Side-chain swaps in a nanobody against a DUF3168 domain-containing protein

The starting design is a nanobody (VHH) modelled against the strands and neighbouring loops of a DUF3168 domain-containing protein from Betaproteobacteria.

Target: MTIGTTVTTALAAVLANSWAVELPPEPTFPAIVFEIDSTPESDWVLGGGYTQHVITVVTFAYTKTELSTYKAAIQTAMEAITGFITEEESGDASFEELPGVYAYFQNFRIRTTT

Starting nanobody: QVQLQESGGGLVQAGGSLRLSCAASGTISPGYRMGWYRQAPGKERELVASISYYGSTRYADSVKGRFTISRDNAKNTVYLQMNSLKPEDTAVYYCAVGYFFSFDSPGLVDYWGQGTQVTVSS

Co-folded model of the target and the binder:
């Protein structure tokens, strides 16, 4: 099972309208979009069997109350993934092409064996 | 507001190398990718390379193995090292900044540089 499949499954359980990498044409909201940055560990200590992943999750919603609900659910879902290390940066995002929509990004660090 | 300042373009012989730089003003959100597009005369603007805040890179097939993108987050600067240049690489190169979910669609890129000309003579 790949990290991509694991993250897709976890986020779809929070909100079915979740997408890898890009939003679809004419997206509907609320929505989640995510990207995974994977780096094999520098491994002079660990022997090369691990990969670090940073998952960037962006949530879009029409209200801040709704956004707050998804932020909390996403954090819980990501923390339950085997290999979860920490949440890193998070904050408000703005995307001028979608006026009237609030956005928030969350970054999660997860380590896998392979 | 983010402003992009490009440098490093010029004229070079085929087989040569150039290094492009793009410095961004202000703070770049960790959700942004930075990268380069290019546009040859009579052609549409095409993605060349991009890099995430965390260092994950993507390249167009036509430049893989010859171009290397890198990023210095402390300086808000992205670099494109272009080796083994070909006449087909001749274009105006544009620095681009946008969120990962919109970066591959040029109409949705948040910020563009003014462009720097790269000309590769045979």
């Amino acid at each position: 099972m790949t990290i991509g499949t694991t993250v897709t499954t976890a986020l779809a359980a929070v909100l079915a309208n979740s997408w890898a990498v890009e939003l679809p044409p004419e997206p509907t909201f609320p929505a989640i979009v995510f990207e995974i940055d994977s780096t094999p560990e520098s491994d002079w200590v660990l022997g090369g069997g691990y990969t670090q992943h940073v998952i960037t999750v962006v949530t879009f919603a029409y209200t801040k109350t709704e956004l707050s609900t998804y932020k909390a659910a996403i954090q819980t879902a990501m923390e339950a993934i085997t290999g979860f290390i920490t949440e890193e940066e998070s904050g408000d995002a703005s995307f001028e092409e979608l006026p009237g929509v609030y956005a928030y990004f969350q970054n999660f660090r997860i380590r896998t064996t392979t | 507001q983010v402003q992009l300042q490009e440098s490093g373009g010029g004229l070079v012989q085929a087989g040569g190398s150039l290094r492009l730089s793009c410095a961004a003003s202000g703070t770049i959100s960790p959700g942004y990718r930075m990268g380069w597009y290019r546009q040859a005369p009579g052609k549409e603007r095409e993605l060349v390379a991009s890099i995430s805040y965390y260092g994950s890179t993507r390249y167009a097939d036509s430049v893989k193995g010859r171009f290397t993108i890198s990023r210095d987050n402390a300086k808000n600067t992205v670099y494109l090292q272009m080796n083994s240049l070909k006449p087909e690489d001749t274009a105006v190169y544009y620095c681009a900044v946008g969120y990962f979910f919109s970066f591959d669609s040029p109409g949705l890129v948040d910020y563009w540089g003014q462009g720097t000309q790269v000309t590769v003579s045979s």

Numbering is sequential along each chain rather than by an antibody scheme, and residues are the binder's unless marked as the target's. CDR3 lays F100 and F101 across a largely nonpolar patch around target V33 and V58. CDR2 gathers around target D37, while R33 in CDR1 and R58 in CDR2 form salt bridges with target E35.

All structures and binding effects here are inferred by computation, not observed. Each design is built on the best so far, called the reference, and compared with it.

1. Y99K/D110R changes two CDR3 residues. Y99 rests against target A93 and hydrogen-bonds to the backbone of target S94, while D110 grazes target F95. The pair is predicted to underperform the reference by a wide margin. No reliable placement emerges, so contacts cannot explain the loss.

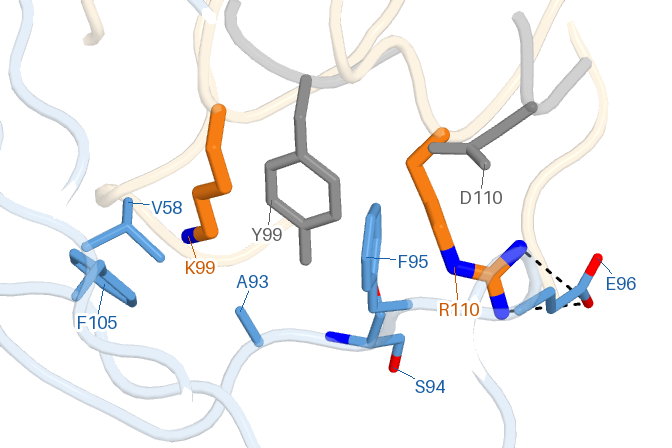
Y99K/D110R near target A93, S94 and F95, with old side chains gray, new ones orange and target residues blue. These views use one predicted model apiece and draw its polar contacts as dashes; a bond that most other predictions lack is treated as absent in the text.

2. S52T/L108G alters a CDR2 serine that hydrogen-bonds to target D37 and a CDR3 leucine lying against target E97. According to the model, binding decreases. The pose is uncertain, though branching at 52 or the missing side chain at 108 could be responsible.

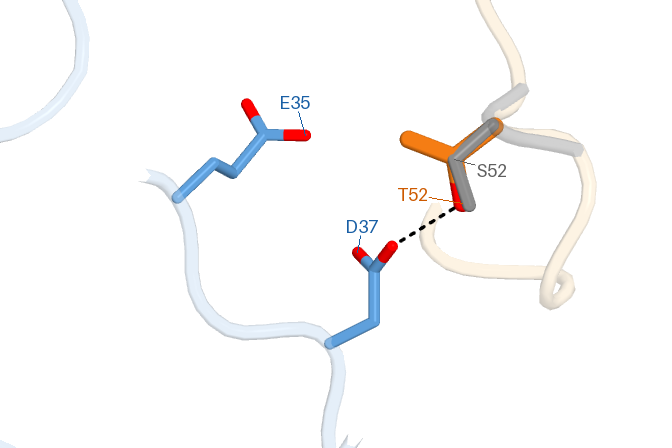
S52T with target E35 and D37.

3. In F100L/D104E, the outgoing F100 touches target V21, V33, F34, E35, T56 and V58, and D104 sits near the like charge of target E22. The variant is probably a weaker binder than the reference. Its pose is unresolved, but leucine may fill the broad site poorly, and glutamate retains the negative charge.

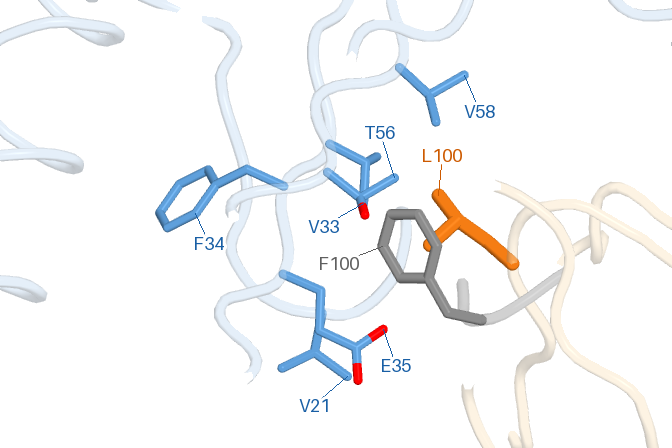
F100L with target V21, V33 and V58.

4. R58Y/F100L pairs the same CDR3 swap with replacement of the CDR2 arginine that bridges to target E35. Grafting these onto the reference greatly loosens its predicted grip. The model offers no dependable pose, but losing a charge pair may compound the loss of the ring.

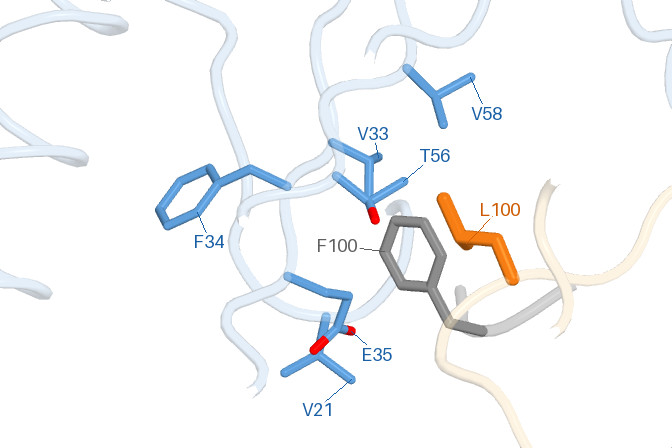
F100L with target F34, E35 and T56.

5. F101I/D104Y replaces the ring that meets target V33, V58, F60 and F95, along with the aspartate near target E22. This variant probably binds far less strongly. With no trustworthy placement, the cause stays open, although removing the like charge is not enough in this pairing.

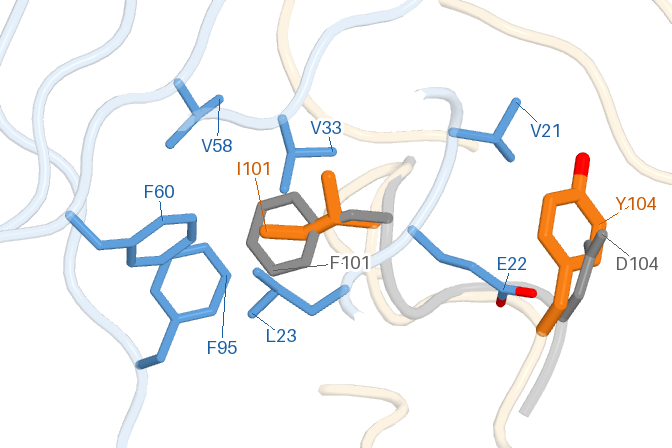
F101I/D104Y with target E22, V33, F60 and F95.

6. P30I/F100L combines the leucine swap with a change to the CDR1 proline, which contacts target E89 and F105. In the prediction it falls well short of the reference, again without a settled pose. Three losing designs now share F100L, which casts suspicion on it without isolating it.

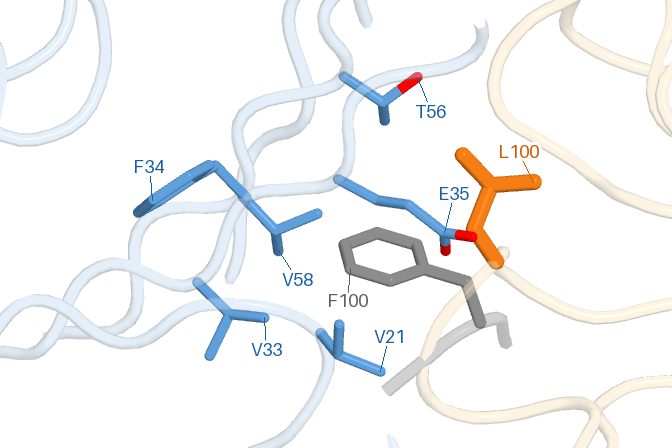
F100L with target V21, V33, F34 and V58.

7. G31L/D104T changes a CDR1 glycine with no lasting target contact and the aspartate beside target E22. The model indicates a large increase in binding, and this design becomes the reference. L31 nestles against target V58, F95 and F105, and T104 hydrogen-bonds to target E22. F101 gains a backbone-to-backbone hydrogen bond with target L23, although R58 loses its salt bridge. Covering nonpolar surface and replacing repulsion with a hydrogen bond may both contribute.

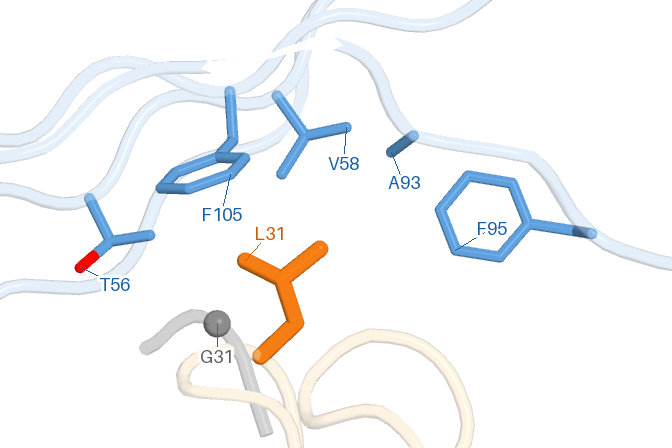
G31L with target V58, F95 and F105.

8. G55N/F101M swaps a CDR2 glycine that skims target D37 and the ring now touching target L23, V33, F60 and F95. Against the new reference, this is likely the weaker binder. N55 finds no stable partner, while M101 keeps the backbone bond but trades target F60 for V58. The lost aromatic contact may matter, as may glycine's backbone freedom.

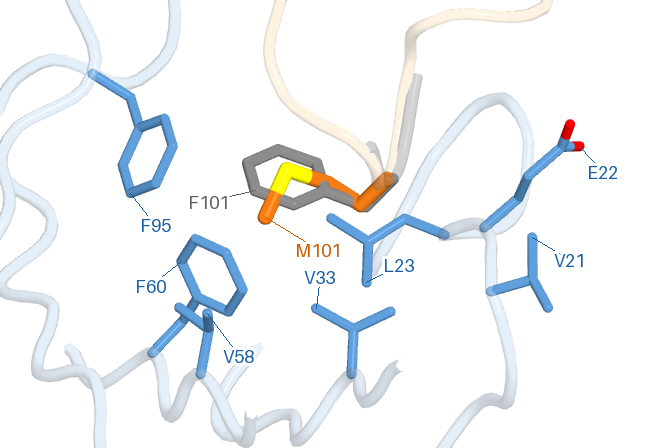
F101M with target L23, V33, V58 and F60.

9. L31G/S56T removes the leucine from target V58, F95 and F105 and changes a CDR2 serine whose backbone hydrogen-bonds to target D37. Together the swaps sharply weaken the modelled hold. T56 still bonds to target D37, but G31 makes no lasting contact and F101 loses its backbone bond to target L23. Uncovering the leucine's site is the likelier cause.

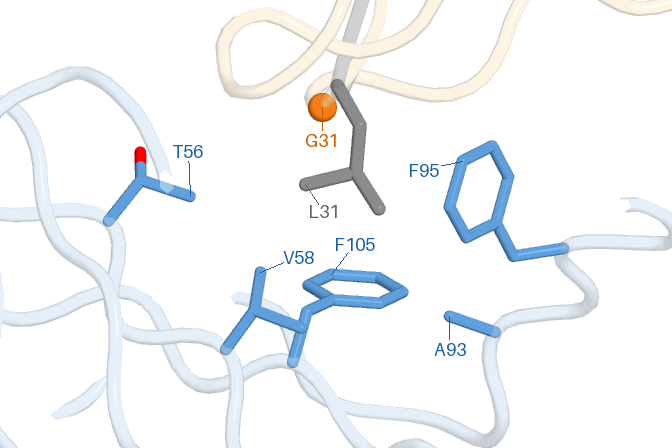
L31G with target V58, A93, F95 and F105.

10. L31I/F100T puts beta-branched residues in place of that leucine and the ring spanning target V21, V33, F34, E35 and V58. The variant is expected to bind much less strongly. The pose shifts: I31 only brushes target V58 and A93, T100 keeps just target E35, and F101 leaves target L23. Shape and reach seem to matter in addition to hydrophobicity.

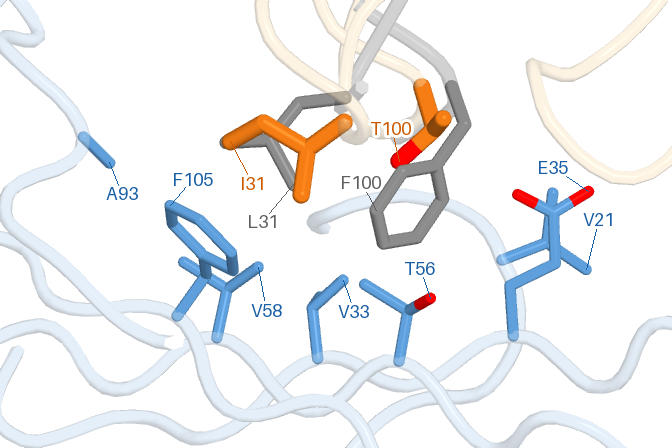
L31I/F100T with target V33, E35, V58 and F105.

11. S52H/Y99V changes the serine bonded to target D37 and the tyrosine now leaning on target F95. The design roughly matches the reference in predicted binding and is not kept. H52 preserves the hydrogen bond and adds contact with target E35 and T56, while V99 still meets target F95. Elsewhere, L31 slips off target V58 and Y54 loses a hydrogen bond to target N107, so gains and losses may cancel.

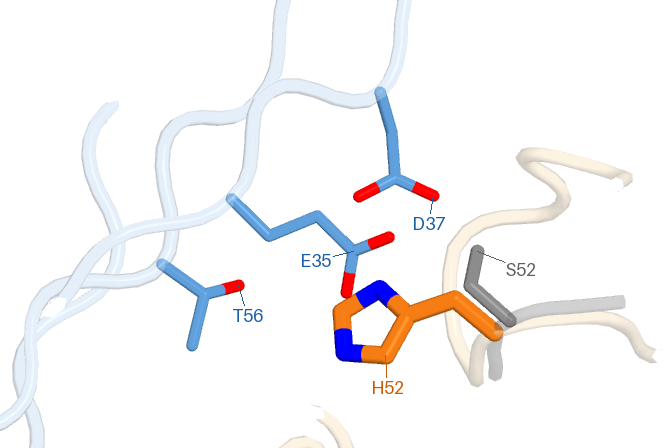
S52H with target E35, D37 and T56.

12. In Y54R/S102F, the CDR2 tyrosine lies against target D37, V54 and N107, while the CDR3 serine has no persistent partner. Computed binding increases, making this the reference. R54 keeps contact with all three and adds a salt bridge to target E89, and F102 reaches target L23, E97 and L98. Either the charge pair or the added nonpolar cover could explain the gain.

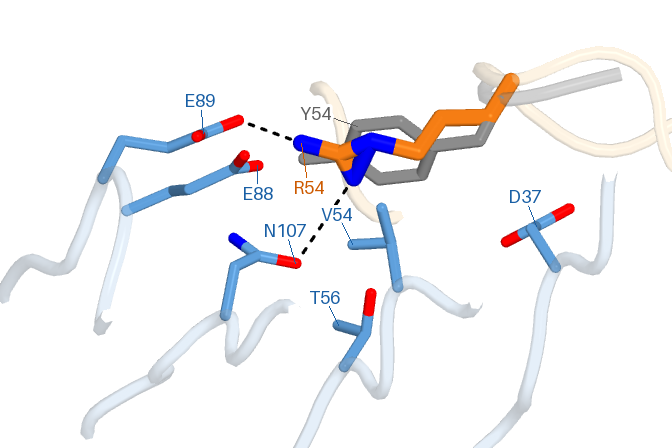
Y54R with target D37, V54, E89 and N107.

13. S56K/F100M replaces the serine beside target D37 and the central CDR3 ring. It is probably a far weaker binder than the reference. K56 makes only glancing contact with target E35 and I36, M100 retains just target E35, and S52 loses its bond to target D37. A flexible methionine seems a poor stand-in for the ring, and a nearby acid does not guarantee lysine a salt bridge.

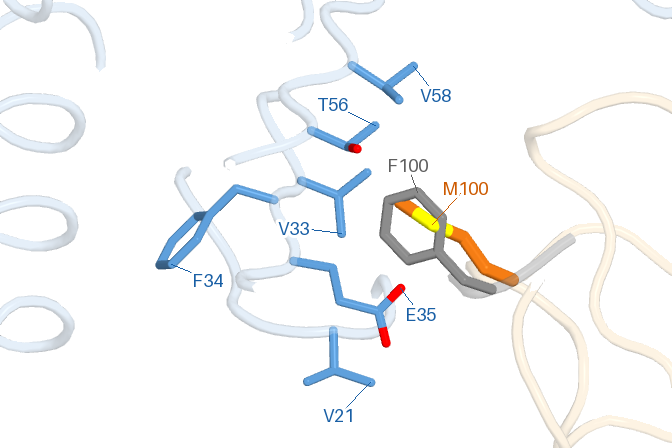
F100M with target V21, V33, E35 and V58.

14. P30F/S56T/Y99N/D110N touches all three CDRs. P30 now has no regular contact, S56 bonds to target D37, Y99 meets target F95, and D110 lies near the like charge of target E97. Adding these swaps tightens the predicted grip, and all four are carried forward. F30 settles against target F105 as L31 leaves it, T56 bonds to target D37, and both asparagines hydrogen-bond to target E97. Relieving repulsion plausibly helps, but the credit cannot be divided. S56T appearing here also supports blaming L31G in design 9.

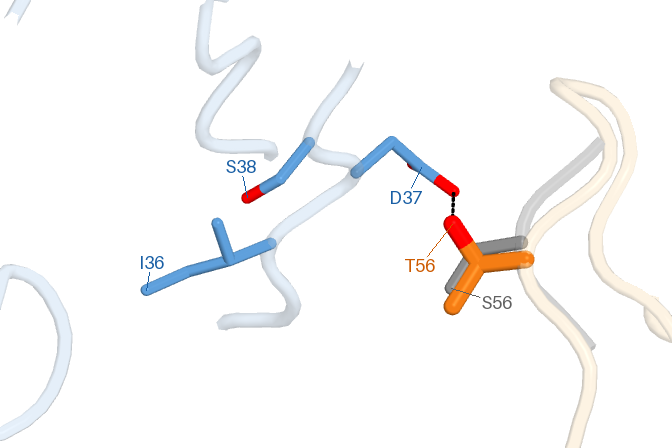
S56T with target I36, D37 and S38.

15. R33P/G55A/F103L/S105T alters the arginine bridging to target E35, two residues that lightly touch target D37 and P25 (G55 and S105), and F103, which has no consistent contact. The variant probably binds far more weakly. It cannot be placed reliably, though proline removes the charge pair and may distort the backbone.

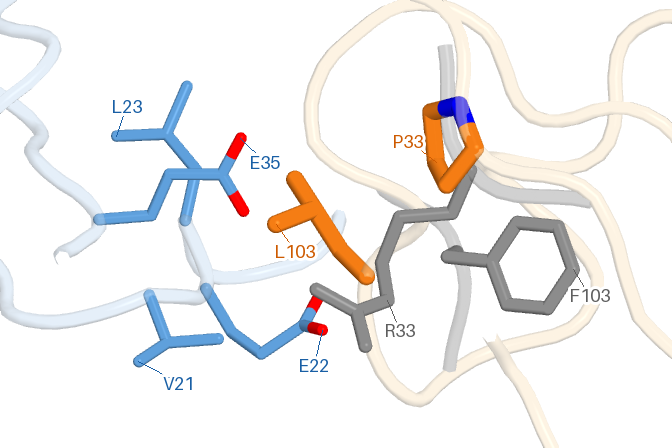
R33P/F103L laid onto the earlier design's pose, with target V21, E22, L23 and E35.

16. F30M/F100A replaces the ring against target F105 and the ring across the target V33 patch. Its computed standing is far below the reference. M30 still touches target F105, whereas A100 merely grazes target V21, E22 and E35. The emptied site at 100 is the more likely cause.

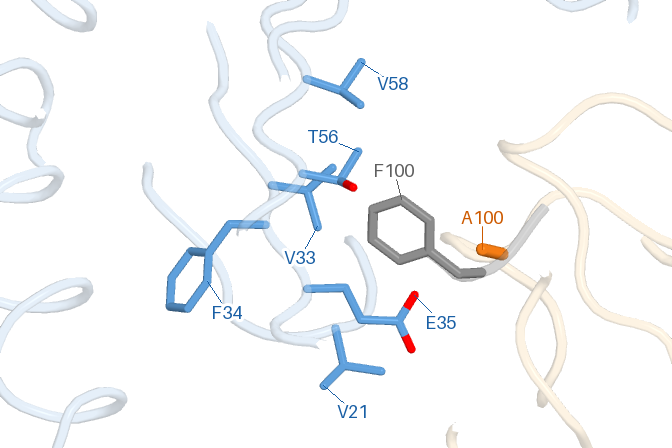
F100A with target V21, V33, F34 and E35.

The best design overall is design 14, which carries P30F/G31L/Y54R/S56T/Y99N/S102F/D104T/D110N. It is predicted to bind far better than the start, with a confidently modelled interface.

Final nanobody: QVQLQESGGGLVQAGGSLRLSCAASGTISFLYRMGWYRQAPGKERELVASISYRGTTRYADSVKGRFTISRDNAKNTVYLQMNSLKPEDTAVYYCAVGNFFFFTSPGLVNYWGQGTQVTVSS

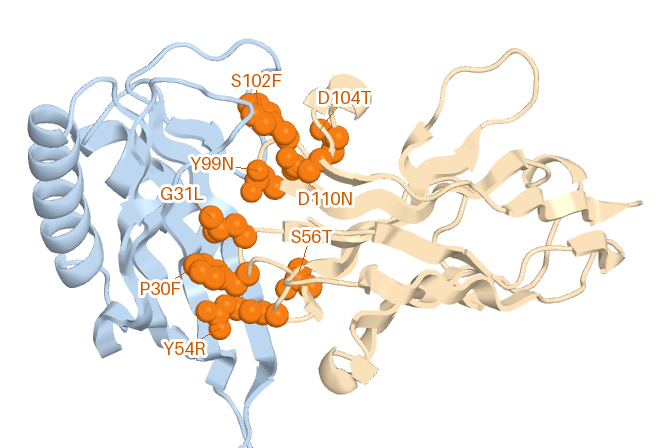
The final complex, with the target pale blue, the binder pale orange and side chains that differ from the start as orange spheres.

The predictions favor a nonpolar centre with a polar rim. At the centre, F100 covers target V21, V33, F34 and V58, and F101 meets target L23, F60 and F95. Every design replacing either ring fares worse, although always alongside another swap. L31 against target F95, F30 against target F105 and F102 around target L23 and L98 extend this cover.

The target's rim is acidic, and the models favor arginines or neutral hydrogen-bonding groups there: R33 for target E35, R54 for target E89, S52 and T56 for target D37, T104 for target E22, and N99 and N110 for target E97. They argue against acids facing these acids, shrinking residue 31, replacing the central rings and adding positive charge indiscriminately.